Ribosome-binding factor A is a small bacterial protein that helps the small ribosomal subunit mature. The version targeted here comes from the Bacteroidota/Chlorobiota group, and the binder is an antibody Fv. The site centers on a loop carrying a lysine, an isoleucine and a proline, followed by a helix with three closely spaced glutamates.

The target sequence: MSVRTEKVAQEIKNKLSQAMSKDLSEISGLGLVTVAKVIVTPDLKIAKIYLSFLGNKIPVEECLEKLEGKKKHIRFLLAKLIILKYMPELQFFHDDTIEYADKIQKLLNEIQVKEKDQDQSQ

The starting design: VH: QVQLVQSGAEVKKPGSSVKVSCKASGGFGIGDHIHWVRQAPGQGLEWMGEIFPALGMRDYNQRFKGRVTITADESTSTAYMELSSLRSEDTAVYYCARGAWKNRMLVLDIWGQGTLVTVSS VL: DIVMTQTPLSLSVTPGQPASISCRSSQSVVSSKGYQYLHWYLQKPGQSPQLLIYEASKRFSGVPDRFSGSGSGTDFTLKISRVEAEDVGVYYCMQNFQLPNTFGQGTKLEIK

A model of the two together, with the target as the first chain:
């Protein structure tokens, strides 16, 4: 555990979340992009950025490719927002945990409705 | 099964507006989009725009952006398309269609029955 | 806008014979990863459009296997191996690679 890497990861997550909602609206088809987590390597050279997408119009793999194509621009934006001596290299990944959790919540809600209906028919 | 049921035919005067409804009988799926496509008499299909109801995110064909407004009501699972400043060339059948994921692609897999809008003086 | 051009615009076919419909896009509708943003719809007389083929070649649920799609880049083809009376209608190709989504002009299939 490194306080330094966790602090850097959290700051990248916060500022990247802001940039996604504002500066990346020009990237067609991505929908709402959520930064689920950021993991910075111990040497502070790489930031692994896990993303999820809601309302995307293209496959997630293509969403990631579009973001990879904007990688230098995104690093430039982060460098303006975060005070770091050296900005880590960015790597983008899909985090399907959020989509899975949304699906589970929907199923749980359906079960609750069924139990409510059964109780009222008693 | 999900069905898209549209409001009935309308006759409108030039310069007025029309609002067509599209109800998803099985509700909106979390990842579903609702599209609007029109077809003038004897003509092909023309995409007008879409909405992602879960977040209210909308995209319009720029040809219509100044005159078309697409909305959705999650509580009633109903989407709406409003076209303003109607002209005779807006006479068409207006379809709603569900954009749903099949494999890795959003496709229009379910279509409403269509709503004829006639614009005449 | 990506312009979708279909040929022929009208096709008259003897029952049991094959039919072929071409769709050309004004620019590629295939992504760098090979995803093909090209779909085919059929509008039977008096009906709403229905999905036939998605991603250029994949048959939608319930579509008979006499329908097949092929192509890449800008050139796509819909084939019907043996036309039946129920296949009458207007066939549209459609791209959703780039906004606005656009359809071809349609190809009317009739029985001779």
């Amino acid at each position: 555990m490194s306080v330094r890497t966790e602090k850097v990861a959290q700051e990248i997550k916060n500022k990247l979340s802001q940039a996604m909602s504002k500066d990346l609206s020009e990237i067609s088809g991505l929908g709402l992009v959520t930064v689920a987590k950021v993991i910075v390597t111990p040497d502070l050279k790489i930031a692994k950025i896990y993303l999820s997408f809601l309302g995307n119009k293209i496959p997630v793999e293509e969403c990631l490719e579009k973001l990879e194509g904007k990688k230098k621009h995104i690093r430039f934006l982060l460098a303006k927002l975060i005070i770091l001596k050296y900005m880590p290299e960015l790597q983008f990944f899909h985090d399907d945990t959020i989509e899975y959790a949304d699906k589970i919540q929907k199923l749980l809600n359906e079960i609750q409705v069924k139990e409510k209906d059964q109780d009222q028919s008693q | 099964q999900v069905q898209l049921v549209q409001s009935g035919a309308e006759v409108k005067k030039p310069g007025s507006s029309v609002k067509v409804s599209c109800k998803a009988s099985g509700g909106f799926g979390i990842g579903d989009h609702i599209h609007w496509v029109r077809q003038a008499p004897g003509q092909g299909l023309e995409w007008m725009g879409e909405i992602f109801p879960a977040l209210g995110m909308r995209d319009y064909n720029q040809r219509f952006k100044g005159r078309v407004t697409i909305t959705a009501d999650e509580s009633t699972s109903t989407a709406y398309m409003e076209l303003s400043s109607l002209r005779s060339e807006d006479t068409a059948v207006y379809y709603c269609a569900r954009g749903a994921w099949k494999n890795r692609m959003l496709v229009l897999d379910i279509w409403g029955q269509g709503t004829l809008v006639t614009v005449s003086s | 806008d990506i312009v979708m051009t279909q040929t022929p615009l009208s096709l008259s076919v003897t029952p049991g014979q094959p039919a072929s419909i071409s769709c050309r896009s004004s620019q590629s509708v295939v992504s760098s990863k090979g995803y093909q943003y090209l779909h085919w719809y059929l509008q039977k007389p008096g009906q709403s459009p229905q999905l036939l083929i998605y991603e250029a070649s994949k048959r939608f649920s319930g579509v008979p296997d006499r329908f097949s799609g092929s192509g890449s880049g800008t050139d796509f083809t819909l084939k019907i191996s043996r036309v039946e009376a129920e296949d009458v209608g207007v066939y549209y190709c459609m791209q959703n690679f780039q906004l606005p989504n656009t359809f071809g002009q349609g190809t009317k299939l009739e029985i001779k």

Every structure and outcome below is a computer prediction, and none has been measured in a lab. Binder residues carry H: for the heavy chain or L: for the light chain, while target residues have no prefix. Numbering runs sequentially along each chain rather than following an antibody scheme.

At the start, H:W101 lies along the target loop from N56 to P59. H:E50 and H:D59 form salt bridges with K57, H:L106 rests against it, and CDR-L1 meets E61, E62 and E65. Each variant is made from, and compared with, the best design so far, called the working design.

The H:R104I/L:S31N variant is predicted to lose a great deal of binding strength against the starting design. Before the changes, H:R104 in CDR-H3 rests on P59 and L:S31 hydrogen-bonds to E62. The variant cannot be placed reliably, so its contacts are unknown. Removing a positive charge near the glutamates could hurt, as could lengthening a small hydrogen-bond donor.

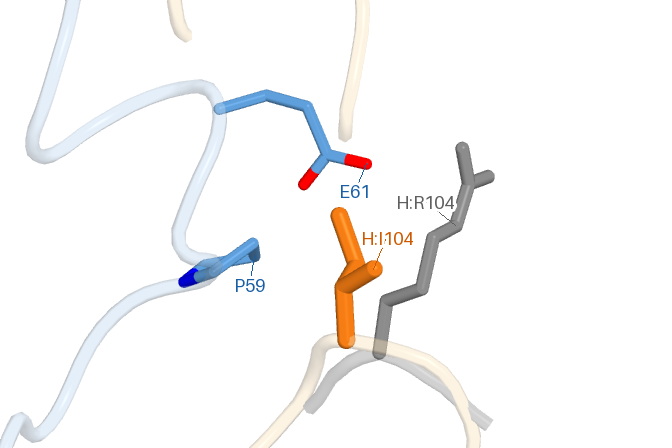
H:R104I near P59 and E61, overlaid on the earlier pose, with the old side chain in gray, the new one in orange and target residues in blue. Only one of the repeated predictions is pictured each time, with dashes for its possible hydrogen bonds; the text goes by what most predictions agree on, which may be fewer bonds.

With H:L55F/H:D59Q, the binder likely ranks far below the working design. Both positions are in CDR-H2, where the leucine touches the target's L32 and the aspartate pairs with K57. No dependable pose emerges afterward. Glutamine cannot form the salt bridge and phenylalanine may crowd the leucine's spot, so either could be responsible.

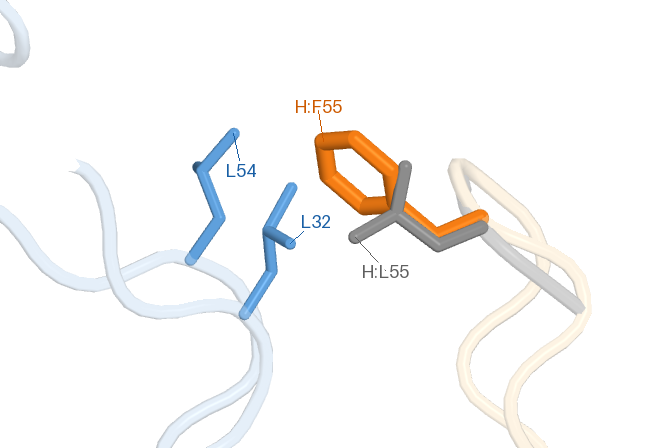
H:L55F beside the target's L32 and L54, overlaid on the earlier pose.

H:G29L/H:G31K is a predicted gain for binding. Neither CDR-H1 glycine holds a steady contact, but their replacements reach a helix near the target's C-terminus. H:L29 lies against Q105 and K106, while H:K31 forms a salt bridge with E99 and touches D102. Between them, H:I30 picks up D102 as well. The wider footprint plausibly explains the gain, and both changes enter the working design.

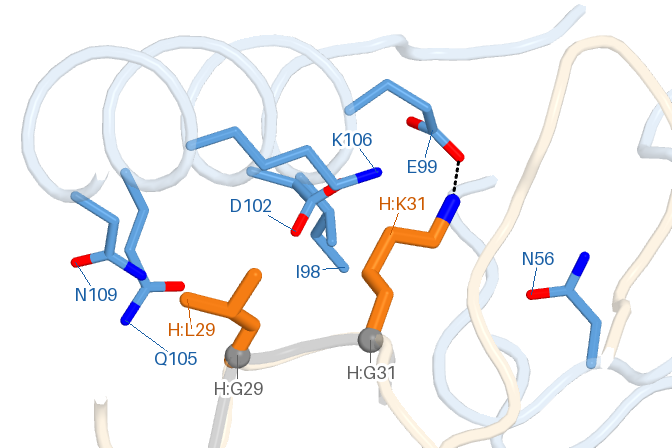
H:G29L/H:G31K with E99, D102, Q105 and K106, the old binder overlaid on the new pose.

H:L29F/H:F52I is probably a neutral pair of changes. Phenylalanine keeps the contacts with Q105 and K106 and extends to N109, whereas the smaller isoleucine in CDR-H2 keeps G55 but gives up L54. Nearby, H:I30 reaches I98, and H:K31 hydrogen-bonds to N56 and the backbone of F53. Against that, the L:S32 hydrogen bond to E65 disappears, along with some packing on K57 and E62. These shifts may cancel out, and neither change is kept.

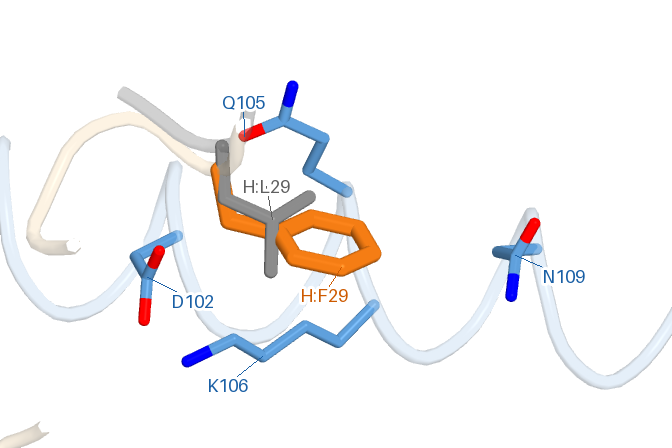
H:L29F alongside D102, Q105, K106 and N109.

After H:F52H/H:W101Q, the binder is expected to bind far more loosely. H:F52 normally covers L54 and G55, and H:W101 in CDR-H3 covers the next four residues. With smaller, more polar side chains in both places, the binder has no well-defined position on the target. The loop seems to need broad aromatic cover, though the two changes cannot be judged separately.

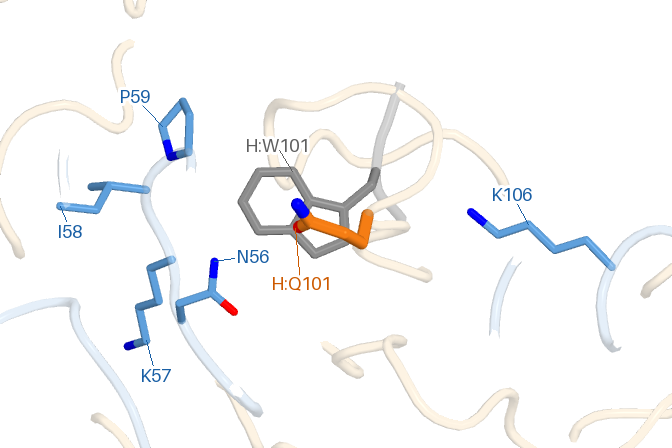
H:W101Q with N56, K57, I58 and P59, overlaid on the earlier pose.

The modelled interaction of the H:G26Y/H:L106D variant is much weaker than that of the working design. H:G26 in CDR-H1 only grazes N109, and H:L106 in CDR-H3 sits against K57. The new pose is too uncertain to read. An aspartate near a lysine sounds attractive, but much of a lysine is hydrocarbon, which leucine may suit better. A bulky tyrosine could also disturb CDR-H1.

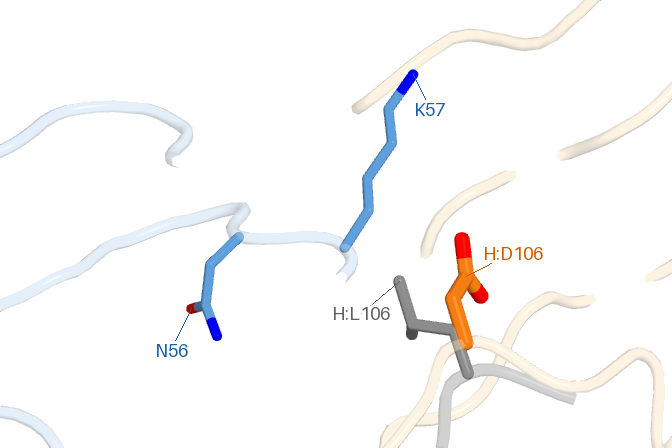
H:L106D next to N56 and K57.

With H:R104I/L:Y35R, the binder likely ranks below the working design. Isoleucine touches P59 just as arginine does. In CDR-L1, the tyrosine lies against P59 and E62, and its replacement keeps P59 while forming salt bridges with E61 and E62. These contacts do not explain the drop. H:R104I has now appeared in two losing variants, which makes it a suspect, though it is never tested alone.

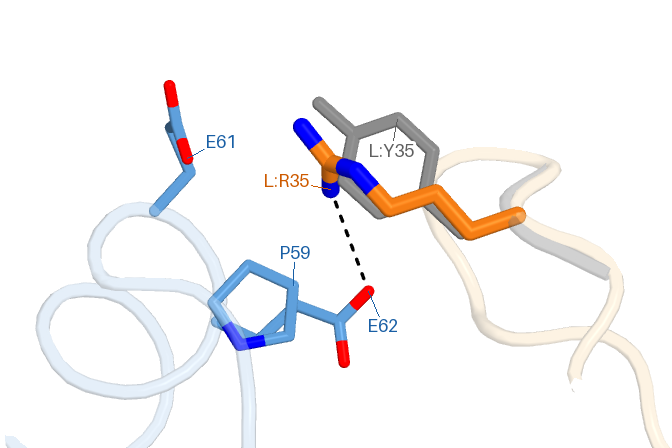
L:Y35R with P59, E61 and E62, the old binder overlaid on the new pose.

H:K31R/L:K33L is a computed gain for binding. In CDR-H1, arginine trades the lysine's salt bridge with E99 for packing across I98, E99 and D102. In CDR-L1, leucine retains E61 and E65 and adds E62. One reading is that close fit matters more than charge pairing here, since even glutamates offer nonpolar carbons to lean on. Both changes are carried forward, and they share the credit.

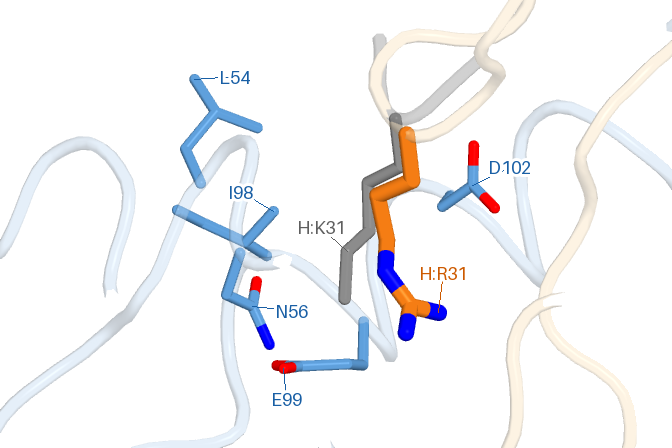
H:K31R facing I98, E99 and D102.

H:L29W/L:L33R probably makes no real difference. Tryptophan adds N109 to the leucine's contacts with Q105 and K106, and arginine lies against the same three glutamates as L:L33. Neither the extra bulk nor the restored positive charge brings an evident benefit in this pairing, so the working design stands.

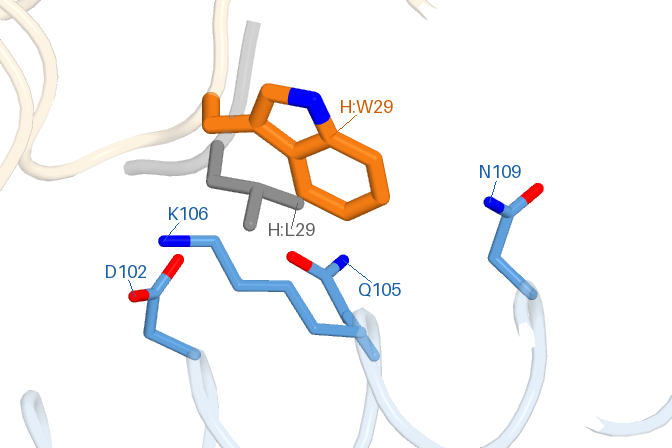
H:L29W beside D102, Q105, K106 and N109.

After H:D59F/L:Y37W, the binder is predicted to hold on much more loosely. Phenylalanine touches K57 but cannot replace the aspartate's salt bridge. In CDR-L1, tryptophan keeps I58 and gains P59, while losing the tyrosine's packing and hydrogen bond with E62. H:E50 also stops packing against K57 and L:Y35 loses a hydrogen bond to E61, although H:D32 gains a salt bridge with K106. Both variants that remove H:D59 fare very poorly, suggesting that its charge matters.

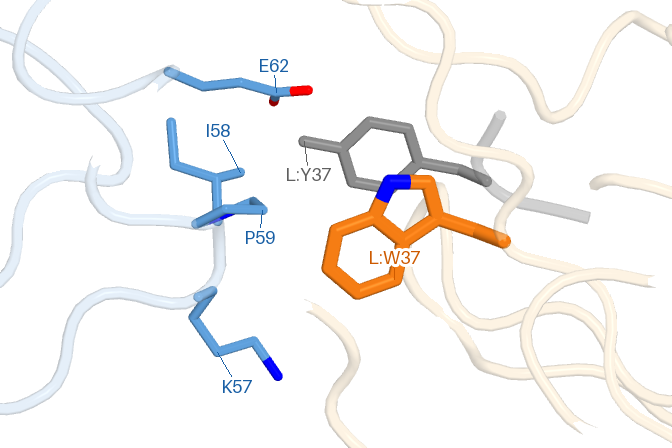
L:Y37W among K57, I58, P59 and E62.

The H:L29K/L:L99E variant keeps roughly the predicted strength of the working design. Lysine holds on to Q105 and K106 and reaches N109. In CDR-L3, a leucine that only brushes K57 becomes a glutamate that forms a salt bridge with it. The H:I30 backbone also hydrogen-bonds to Q105, and H:D32 pairs with K106. These additions bring no clear return, perhaps partly because K57 already has two acidic partners. Neither change is adopted.

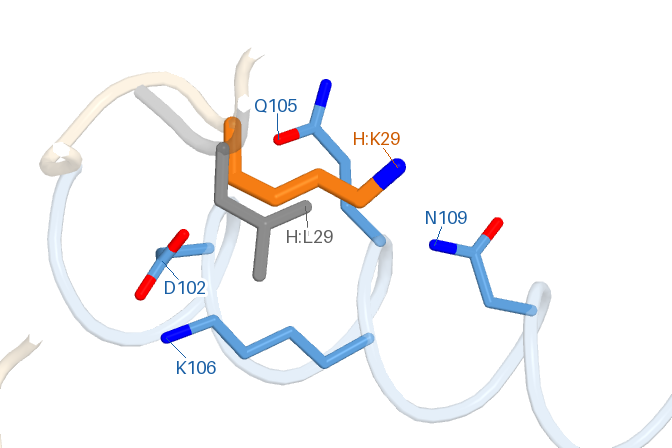
H:L29K with D102, Q105, K106 and N109.

With H:R104K/L:Y37V, the binder likely ranks alongside the working design. By now H:R104 touches P59 and forms a salt bridge with E61, and lysine does the same. The short valine loses the tyrosine's hold on I58 and E62. Once again, H:E50 loses its packing on K57 and L:Y35 its hydrogen bond to E61. Either these contacts are dispensable or the lysine offsets their loss. The working design is unchanged.

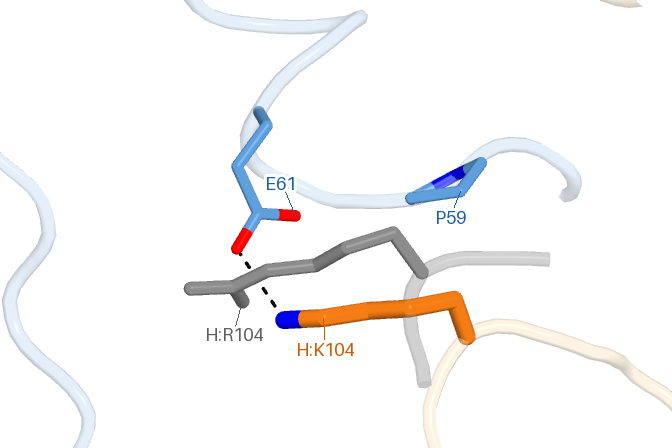
H:R104K next to P59 and E61.

H:I30M/L:Y37F is modelled as neutral for binding. In CDR-H1, methionine touches A101 in place of the isoleucine's L54 and D102. Phenylalanine keeps I58 and adds P59, but it lacks the hydroxyl and lets go of E62. This again suggests that the L:Y37 hydrogen bond is not essential. Neither change is carried forward.

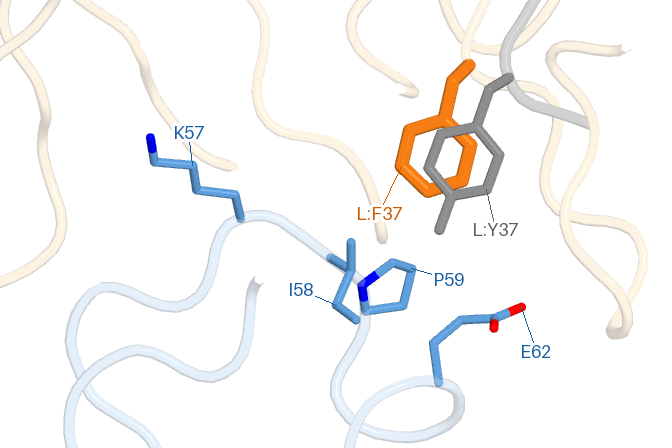
L:Y37F near K57, I58, P59 and E62.

H:L29G/H:R104K is predicted to give a better binder. Back to glycine, H:G29 only skims D102, Q105 and K106, while H:K104 preserves the arginine's packing and its salt bridge with E61. H:I30 gains contact with A101 and a backbone hydrogen bond to Q105, and H:D32 pairs with K106. Glycine may let CDR-H1 settle against the helix. However, those two polar contacts also appear in the neutral H:L29K/L:L99E variant, so they are not a full explanation. Both changes are kept, and neither can be credited alone.

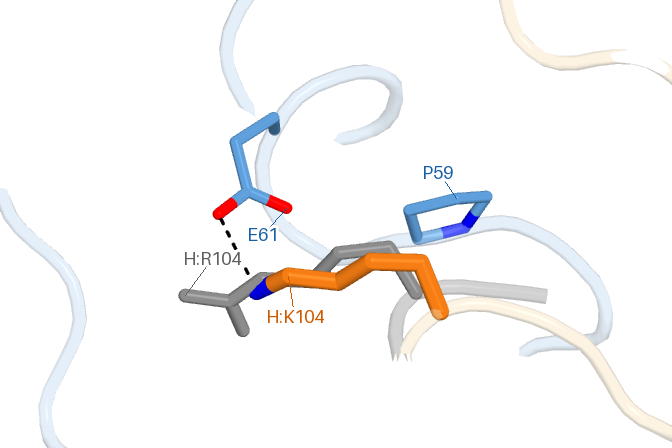
H:R104K shown with P59 and E61.

That variant is the best of the series, and it is predicted to bind far better than the start, with a confidently modelled interface. Its net changes are H:G31R/H:R104K/L:K33L.

The final design: VH: QVQLVQSGAEVKKPGSSVKVSCKASGGFGIRDHIHWVRQAPGQGLEWMGEIFPALGMRDYNQRFKGRVTITADESTSTAYMELSSLRSEDTAVYYCARGAWKNKMLVLDIWGQGTLVTVSS VL: DIVMTQTPLSLSVTPGQPASISCRSSQSVVSSLGYQYLHWYLQKPGQSPQLLIYEASKRFSGVPDRFSGSGSGTDFTLKISRVEAEDVGVYYCMQNFQLPNTFGQGTKLEIK

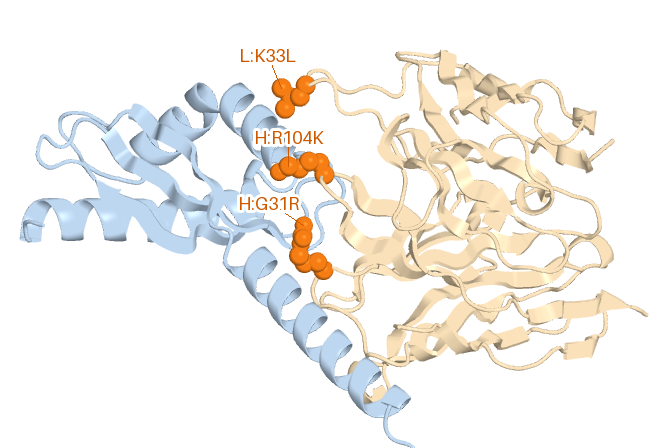
The whole final complex, with the target in pale blue, the binder in pale orange and the side chains that differ from the start as orange spheres.

The predictions favor a binder that covers the central loop with aromatic side chains at H:F52 and H:W101, with H:L55 on the neighboring leucines, although isoleucine is tolerated in place of H:F52 in one pairing. Around K57, they favor acids at H:E50 and H:D59 and a nonpolar side chain at H:L106. At the glutamate cluster, the preferred mix is a positive charge at H:K104, hydrogen-bond donors at L:S31, L:S32 and L:Y35, and packing from L:L33. L:Y37 appears more forgiving of smaller residues.

They also favor reaching the C-terminal helix with a long, basic side chain at H:R31, supported by H:I30 and H:D32, while glycine is enough at H:G29. The changes to avoid, each seen only in combination, are removing the charge of H:D59, making H:W101 or H:L106 small and polar, and putting isoleucine in place of H:K104. Extra salt bridges alone are no reliable route to better predicted binding.